# Side-chain replacements in a nanobody against a Peptoniphilus cupin domain-containing protein

Target, a cupin domain-containing protein from Peptoniphilus (possibly a single domain of it): MKNLDEGKIIDIKSFLDYKEGEITNLELANNDGLKLIMMAFDKETGLKPHAAPGDTLLLALEGKAKILVGDNEFIISEGEEIVLIMGIIHNVTSQGKFKMLLILEKEN

Starting nanobody, numbered sequentially along the chain: DVQLVESGGGLVQPGGSLRLSCAASESNFLKGYMAWYRQGPGEQRELVAVIYSSGSIYYADSVKGRFTISRDNAKNMVYLLMSNLRPEDTAVYYCNRGSNSPWGQGTQVTVSS

Modelled complex:
């Protein structure tokens, strides 16, 4: 793990700030098997449609976002999760300020 | 299992046009969202365009304004009309929805002067 305080109770989302009109991110781990990234979306920002590069667990840390997964639209809110299988076409559009954690499984 | 067959590729000069076609062994497969991908030499496969079941469309920035994805439900076909082709568009093109769907052999597009 990197970019986090060790050996004490933390609020992980406090380690990444929003930036006006932008999406920011913080890499927490990147090894041969896994990549962990936290992302912060300012209001009215989003990721364009793209294919998941591997099986991905998306955890909403605060706020809400609209997620289009193939033809299916969802609203994900704080405390909720969604699994995106490798190759699935998806996007993410914030509804207000939004933070999420991504756990990416790197194996094909 | 669904089988996907891409066709319509070929050798074309810069600025030229091609229309790619995508057929599936099961007609209902092409009624959901479908995408075109491409893979250049030594490159990873990249998303080019998506057509959703709603009829909404997305294009990658690199092809926006030059490529047109469309669907003909009566013929069970998805198309990619490529215009104003550039050498960097040279790739094998695939249709798929990307997840656990099977991949076809693709169709080679080569843009060369």
């Amino acid at each position: 793990m990197k970019n986090l305080d060790e050996g004490k109770i933390i609020d992980i989302k406090s380690f990444l700030d929003y930036k006006e009109g932008e999406i920011t991110n913080l890499e927490l781990a990147n090894n041969d098997g896994l990549k962990l990234i936290m992302m912060a979306f300012d209001k009215e920002t989003g990721l364009k449609p793209h294919a998941a590069p591997g099986d991905t667990l998306l955890l909403a840390l605060e706020g809400k976002a609209k997620i289009l997964v193939g033809d299916n639209e969802f609203i994900i809110s704080e405390g909720e999760e969604i699994v995106l299988i490798m190759g699935i076409i998806h996007n993410v559009t914030s509804q207000g300020k939004f933070k999420m954690l991504l756990i990416l499984e790197k194996e094909n | 299992d669904v089988q996907l067959v891409e066709s319509g590729g070929g050798l074309v000069q810069p600025g030229g046009s091609l229309r790619l076609s995508c057929a599936a062994s099961e007609s209902n497969f092409l009624k959901g969202y479908m995408a075109w991908y491409r893979q250049g030499p030594g490159e990873q496969r990249e998303l080019v365009a998506v057509i959703y079941s709603s009829g909404s469309i997305y294009y990658a920035d690199s092809v926006k304004g030059r490529f047109t994805i469309s669907r003909d439900n009566a013929k069970n076909m998805v198309y990619l009309l490529m215009s104003n082709l550039r050498p960097e568009d040279t790739a094998v093109y695939y249709c798929n929805r990307g997840s656990n769907s099977p991949w076809g052999q693709g169709t080679q597009v080569t843009v060369s002067s």

All structures and binding effects described here were computed, and none was measured.

## p.Arg97Leu

The p.Arg97Leu mutant was predicted to bind worse than the starting nanobody, which served as the initial baseline. Arg97, in the binder's CDR3, had only grazed target Gly87 and Ile89, yet with leucine there the complex could not be modelled reliably. Such light contacts did not explain the loss, although the long, charged arginine may have helped support its own loop.

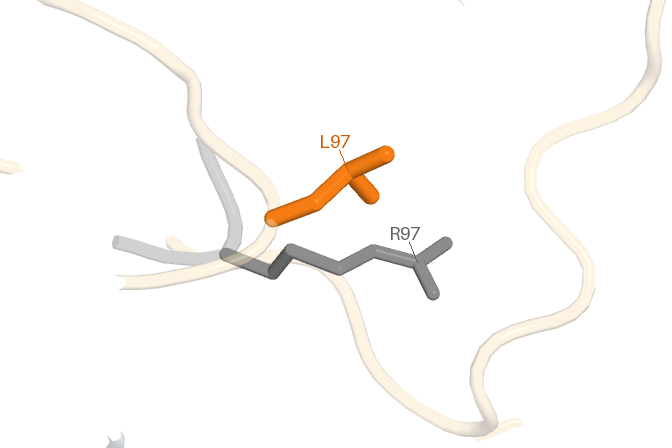
Close-up of p.Arg97Leu overlaid on the baseline pose, with the old side chain gray and the new one orange, and no target residues (blue in these close-ups) near enough to be drawn. Here and below, any dashes link polar atoms that lie close in one sampled model; the description keeps to bonds found in a majority of the models.

## p.Tyr52His

Replacement p.Tyr52His was predicted to be strongly deleterious. Tyr52, in CDR2, had rested against target Leu68 and Gly70, and the mutant yielded no dependable binding mode. Glycine leaves the backbone exposed for a flat ring to cover, and the smaller, more polar imidazole probably covered this nonpolar patch poorly.

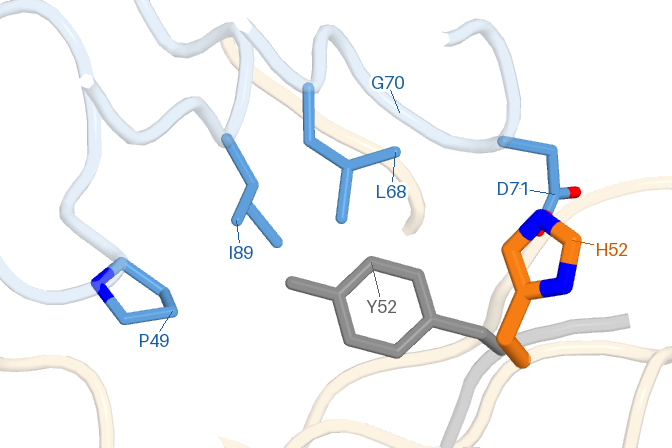
The p.Tyr52His mutant overlaid on the baseline pose, with target Pro49, Leu68, Gly70, Asp71 and Ile89.

## p.Tyr33His

In CDR1, p.Tyr33His was predicted to be neutral. Tyr33 had lain against target Gly70, Asp71 and Ile89, with its backbone hydrogen-bonded to Asp71. The mutant docked differently, and His33 met target Ile85 instead, so the similar outcome did not show that histidine could do the same job. The baseline kept its tyrosine.

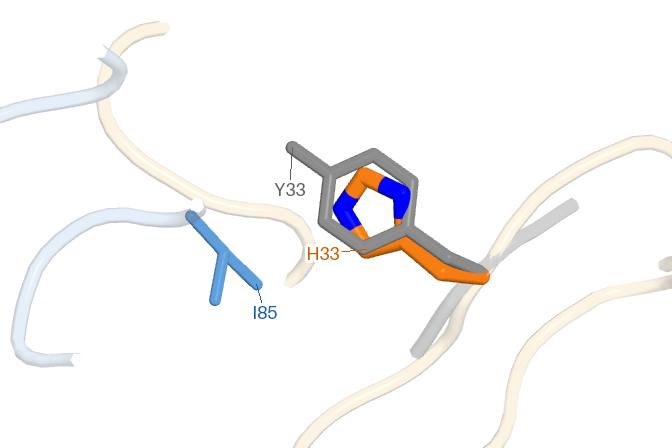
The p.Tyr33His site beside target Ile85, with the earlier binder overlaid on the new pose.

## p.Phe29Tyr/p.Ser54Asn

The double mutant p.Phe29Tyr/p.Ser54Asn was predicted to bind about as well as the baseline and was not retained. Binder position 29, in CDR1, made no persistent target contact with either ring. In CDR2, Ser54 had brushed target Asp71, whereas Asn54 found no stable partner. The pose also shifted, and binder Ser99 lost its contact with target Ile85.

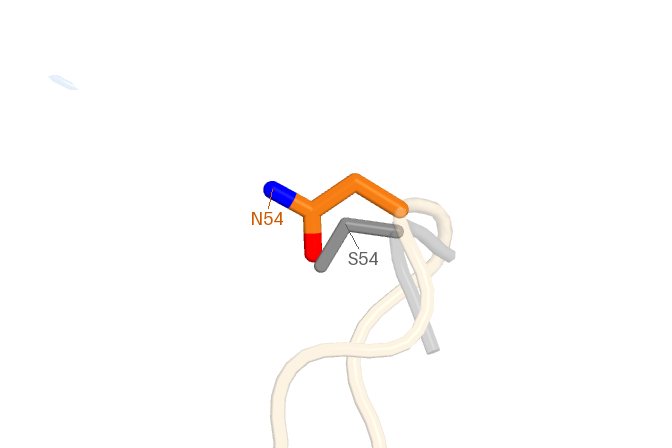
Close-up of p.Ser54Asn, with no target residue near enough to be drawn.

## p.Tyr33Ile

Replacement p.Tyr33Ile was predicted to strengthen binding, and this mutant became the baseline. Like the tyrosine, Ile33 contacted target Gly70, Asp71 and Ile89 and kept the backbone hydrogen bond to Asp71. The unchanged partners left the gain unexplained, but a compact, branched hydrocarbon may have fitted beside Ile89 better than either ring tested.

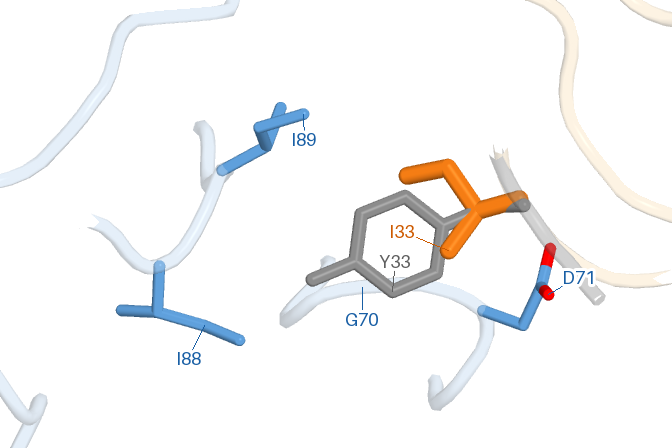
The p.Tyr33Ile site with target Gly70, Asp71, Ile88 and Ile89.

## p.Ser99Ala

On the Ile33 baseline, p.Ser99Ala was predicted to be beneficial and was carried forward. Ser99, in CDR3, had leaned on target Ile85. Ala99 added contacts with target Gly87 and Ile88, along with a hydrogen bond between its own backbone and that of Gly87. A methyl group probably suited the isoleucines better than a hydroxyl, which is costly to bury, and let the two main chains approach closely.

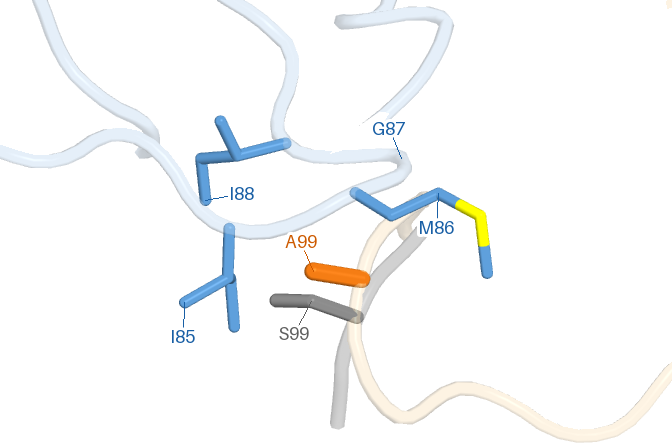
The p.Ser99Ala site with target Ile85, Met86, Gly87 and Ile88.

## p.Tyr52Glu

The p.Tyr52Glu mutant was predicted to bind far worse than the Ile33/Ala99 baseline. The tyrosine ring had covered target Leu68 and Gly70, and with glutamate no reliable pose emerged. Loss of that broad surface, as with histidine, was a likely cause, perhaps compounded by a negative charge near target Asp71.

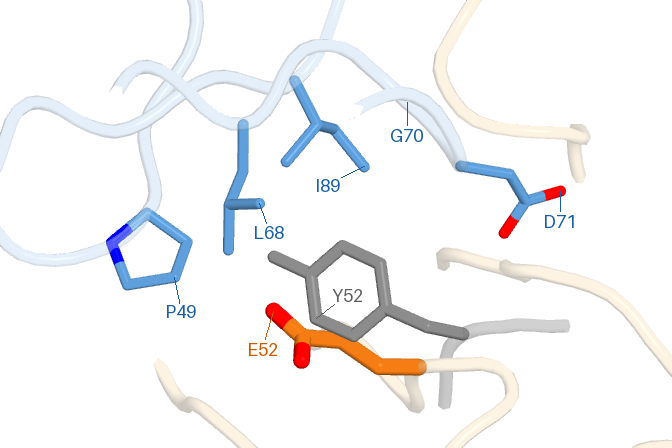
The p.Tyr52Glu site with target Pro49, Leu68, Gly70, Asp71 and Ile89.

## p.Gly98Leu

Replacement p.Gly98Leu was predicted to weaken binding severely. Gly98, in CDR3, had made only glancing contact with target Gly87, and the leucine mutant could not be placed with confidence. A light contact need not mean spare room: leucine may have crowded the target strand or denied the loop a conformation open to glycine.

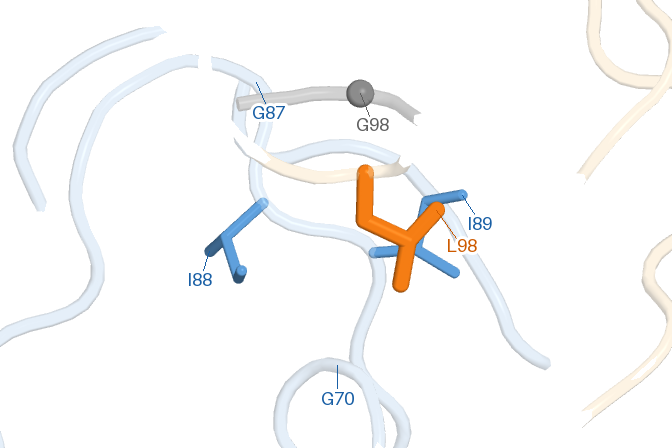
The p.Gly98Leu mutant overlaid on the baseline pose, with target Gly70, Gly87, Ile88 and Ile89.

## p.Ala35Val/p.Asn100Ser

Together, p.Ala35Val/p.Asn100Ser were predicted to be deleterious. At binder position 35 in CDR1, valine skimmed target Ile89 just as alanine had, so the extra bulk brought no evident new packing. In CDR3, the faint contact of Asn100 with target Ile85 disappeared with the shorter serine. Either replacement, or both, could have been responsible.

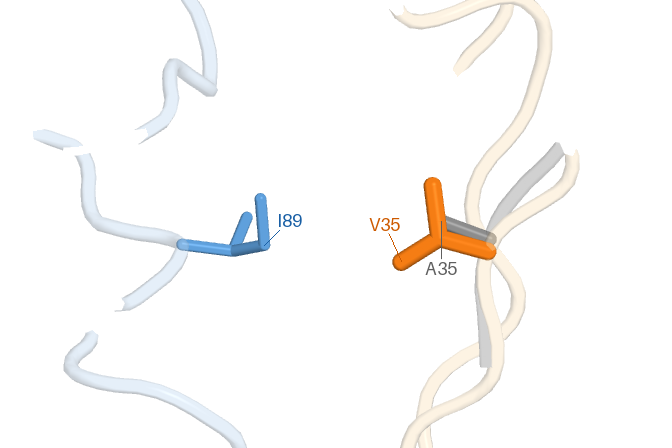
The p.Ala35Val site beside target Ile89.

## p.Tyr52His with Ile33 and Ala99

Tested on the Ile33/Ala99 baseline, p.Tyr52His was predicted to weaken binding greatly. Once more, removing the tyrosine from target Leu68 and Gly70 left no trustworthy pose. The gains at binder positions 33 and 99 apparently could not make up for the smaller, more polar ring.

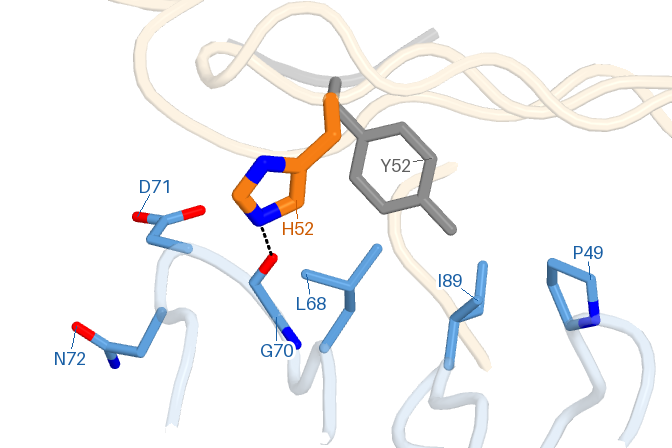
The p.Tyr52His site with target Pro49, Leu68, Gly70, Asp71, Asn72 and Ile89.

## p.Ala99Lys

The p.Ala99Lys mutant was predicted to bind much worse. Ala99 had nestled against target Ile85, Gly87 and Ile88, whereas Lys99 merely grazed target Met86 and Gly87 and lacked the main-chain hydrogen bond. A long, charged side chain probably could not settle against the isoleucines. The order of alanine, then serine, then lysine suggested a site suited to something small and nonpolar.

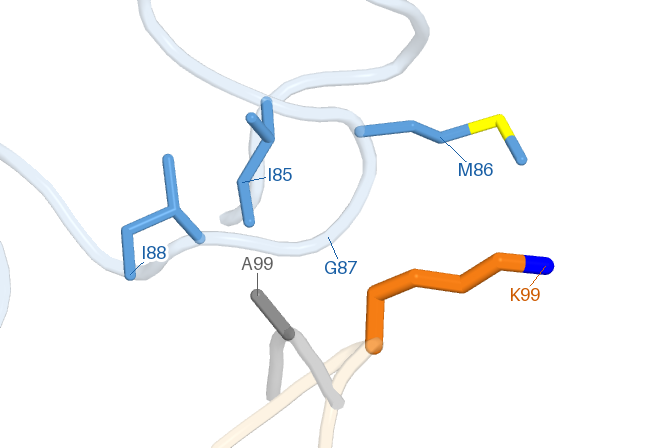
The p.Ala99Lys site with target Ile85, Met86, Gly87 and Ile88.

## p.Ser53Val

In CDR2, p.Ser53Val was predicted to be highly deleterious. Ser53 had sat against target Asp71 and hydrogen-bonded to it through both backbone and side chain. Val53 preserved the packing and the backbone bond but had no hydroxyl to offer, and a new contact between binder Leu47 and target Pro49 did not compensate. The likely cost was leaving the aspartate's carboxylate beside a hydrocarbon in place of a hydrogen-bond donor.

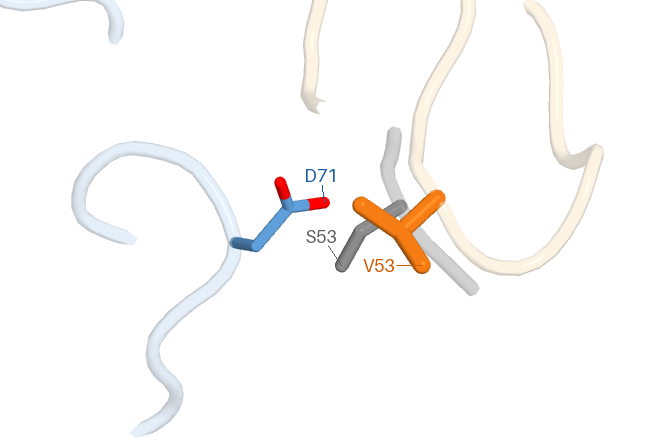
The p.Ser53Val site beside target Asp71.

## p.Phe29Tyr/p.Gly32Lys

The CDR1 pair p.Phe29Tyr/p.Gly32Lys was predicted to strengthen binding, and both replacements joined Ile33 and Ala99 in the baseline. Binder position 29 again had no lasting target contact, and Lys32 approached target Asp71 only lightly, as glycine had. The contacts therefore did not account for the gain. A positive charge near the aspartate, or a steadier loop, might have helped, but no salt bridge appeared and neither replacement was tested alone.

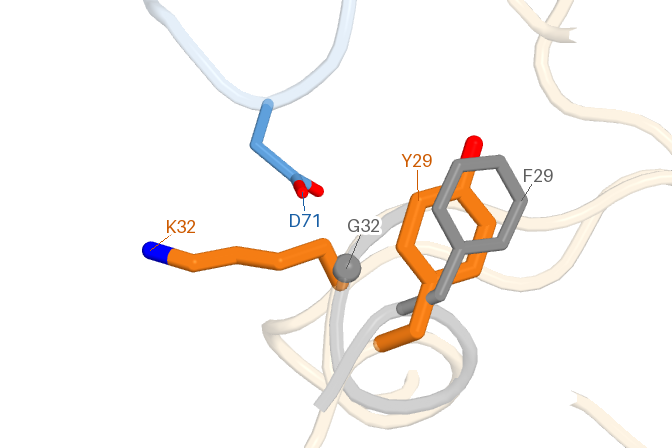
Close-up of p.Phe29Tyr/p.Gly32Lys with target Asp71.

## p.Lys32Thr/p.Gly98Ser

Against this new baseline, p.Lys32Thr/p.Gly98Ser was predicted to bind worse. Thr32 kept the marginal contact with target Asp71 but lacked lysine's charge. Where Gly98 had only brushed target Gly87, Ser98 hydrogen-bonded to its backbone. Binder Val50 gained contact with target Ile89, and binder Ala99 with target Gly87, but Ala99 came away from target Ile85 and Ile88. The new hydrogen bond may thus have come at the expense of nonpolar packing, although the effects of the two replacements could not be separated.

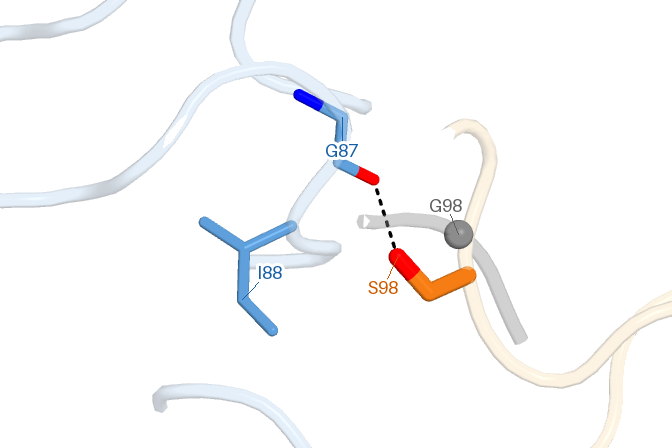
The p.Gly98Ser site with target Gly87 and Ile88.

## p.Tyr52Lys

Replacement p.Tyr52Lys was predicted to be severely deleterious. Without the ring that had lain across target Leu68 and Gly70, the mutant gave no convincing pose. Since histidine, glutamate and lysine all fared badly, the sign of the charge seemed to matter less than the loss of tyrosine's large, flat face.

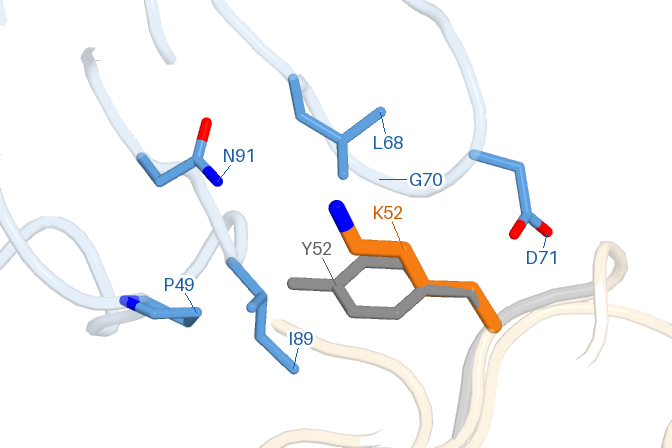
The p.Tyr52Lys mutant overlaid on the baseline pose, with target Pro49, Leu68, Gly70, Asp71, Ile89 and Asn91.

## p.Tyr58His

The p.Tyr58His mutant was predicted to weaken binding and was set aside. In CDR2, His58 lay against target Lys48 and Pro49, just as Tyr58 had, so no lost partner explained the decline. Electron-rich aromatic rings pair well with proline rings and lysine side chains, and the smaller imidazole probably made a poorer version of the same contact.

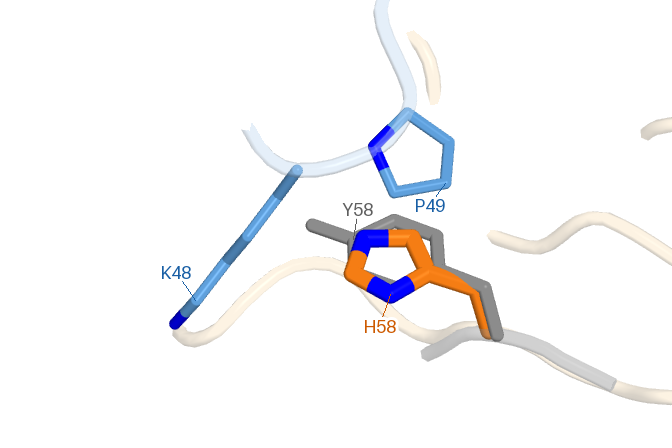
The p.Tyr58His site with target Lys48 and Pro49.

## The resulting nanobody

The best design overall carried p.Phe29Tyr/p.Gly32Lys/p.Tyr33Ile/p.Ser99Ala. It was predicted to bind far better than the starting nanobody, and its interface was modelled with confidence.

Final sequence: DVQLVESGGGLVQPGGSLRLSCAASESNYLKKIMAWYRQGPGEQRELVAVIYSSGSIYYADSVKGRFTISRDNAKNMVYLLMSNLRPEDTAVYYCNRGANSPWGQGTQVTVSS

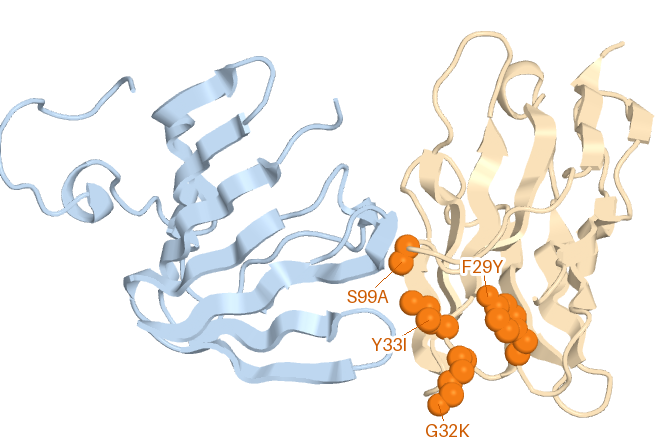
The whole final complex, with the target pale blue, the binder pale orange and the side chains that differ from the start as orange spheres.

## What the target asks of a binder

Around target Leu68, Gly70, Asp71 and Ile89, the predictions favored three binder residues: Tyr52 as a broad aromatic cover for Leu68 and Gly70, Ile33 as a compact hydrophobe beside Ile89, and Ser53 as a small hydroxyl donor to Asp71. The backbones of binder residues 33 and 53 also hydrogen-bonded to that aspartate.

At target Ile85, Gly87 and Ile88, they favored a small, nonpolar Ala99 in the binder, which allowed backbone pairing with Gly87, preceded by Arg97 and Gly98. At target Lys48 and Pro49, they preferred binder Tyr58 to histidine. The binder's framework completed that patch, with Leu47 against Pro49 and Asp61 in a salt bridge to Lys48, though neither was varied. Binder Tyr29 and Lys32 were favored only as a pair.

The predictions argued most strongly against smaller polar or charged residues at binder position 52, a hydrocarbon in place of the hydroxyl at 53, bulk at 98, and a long, charged side chain at 99.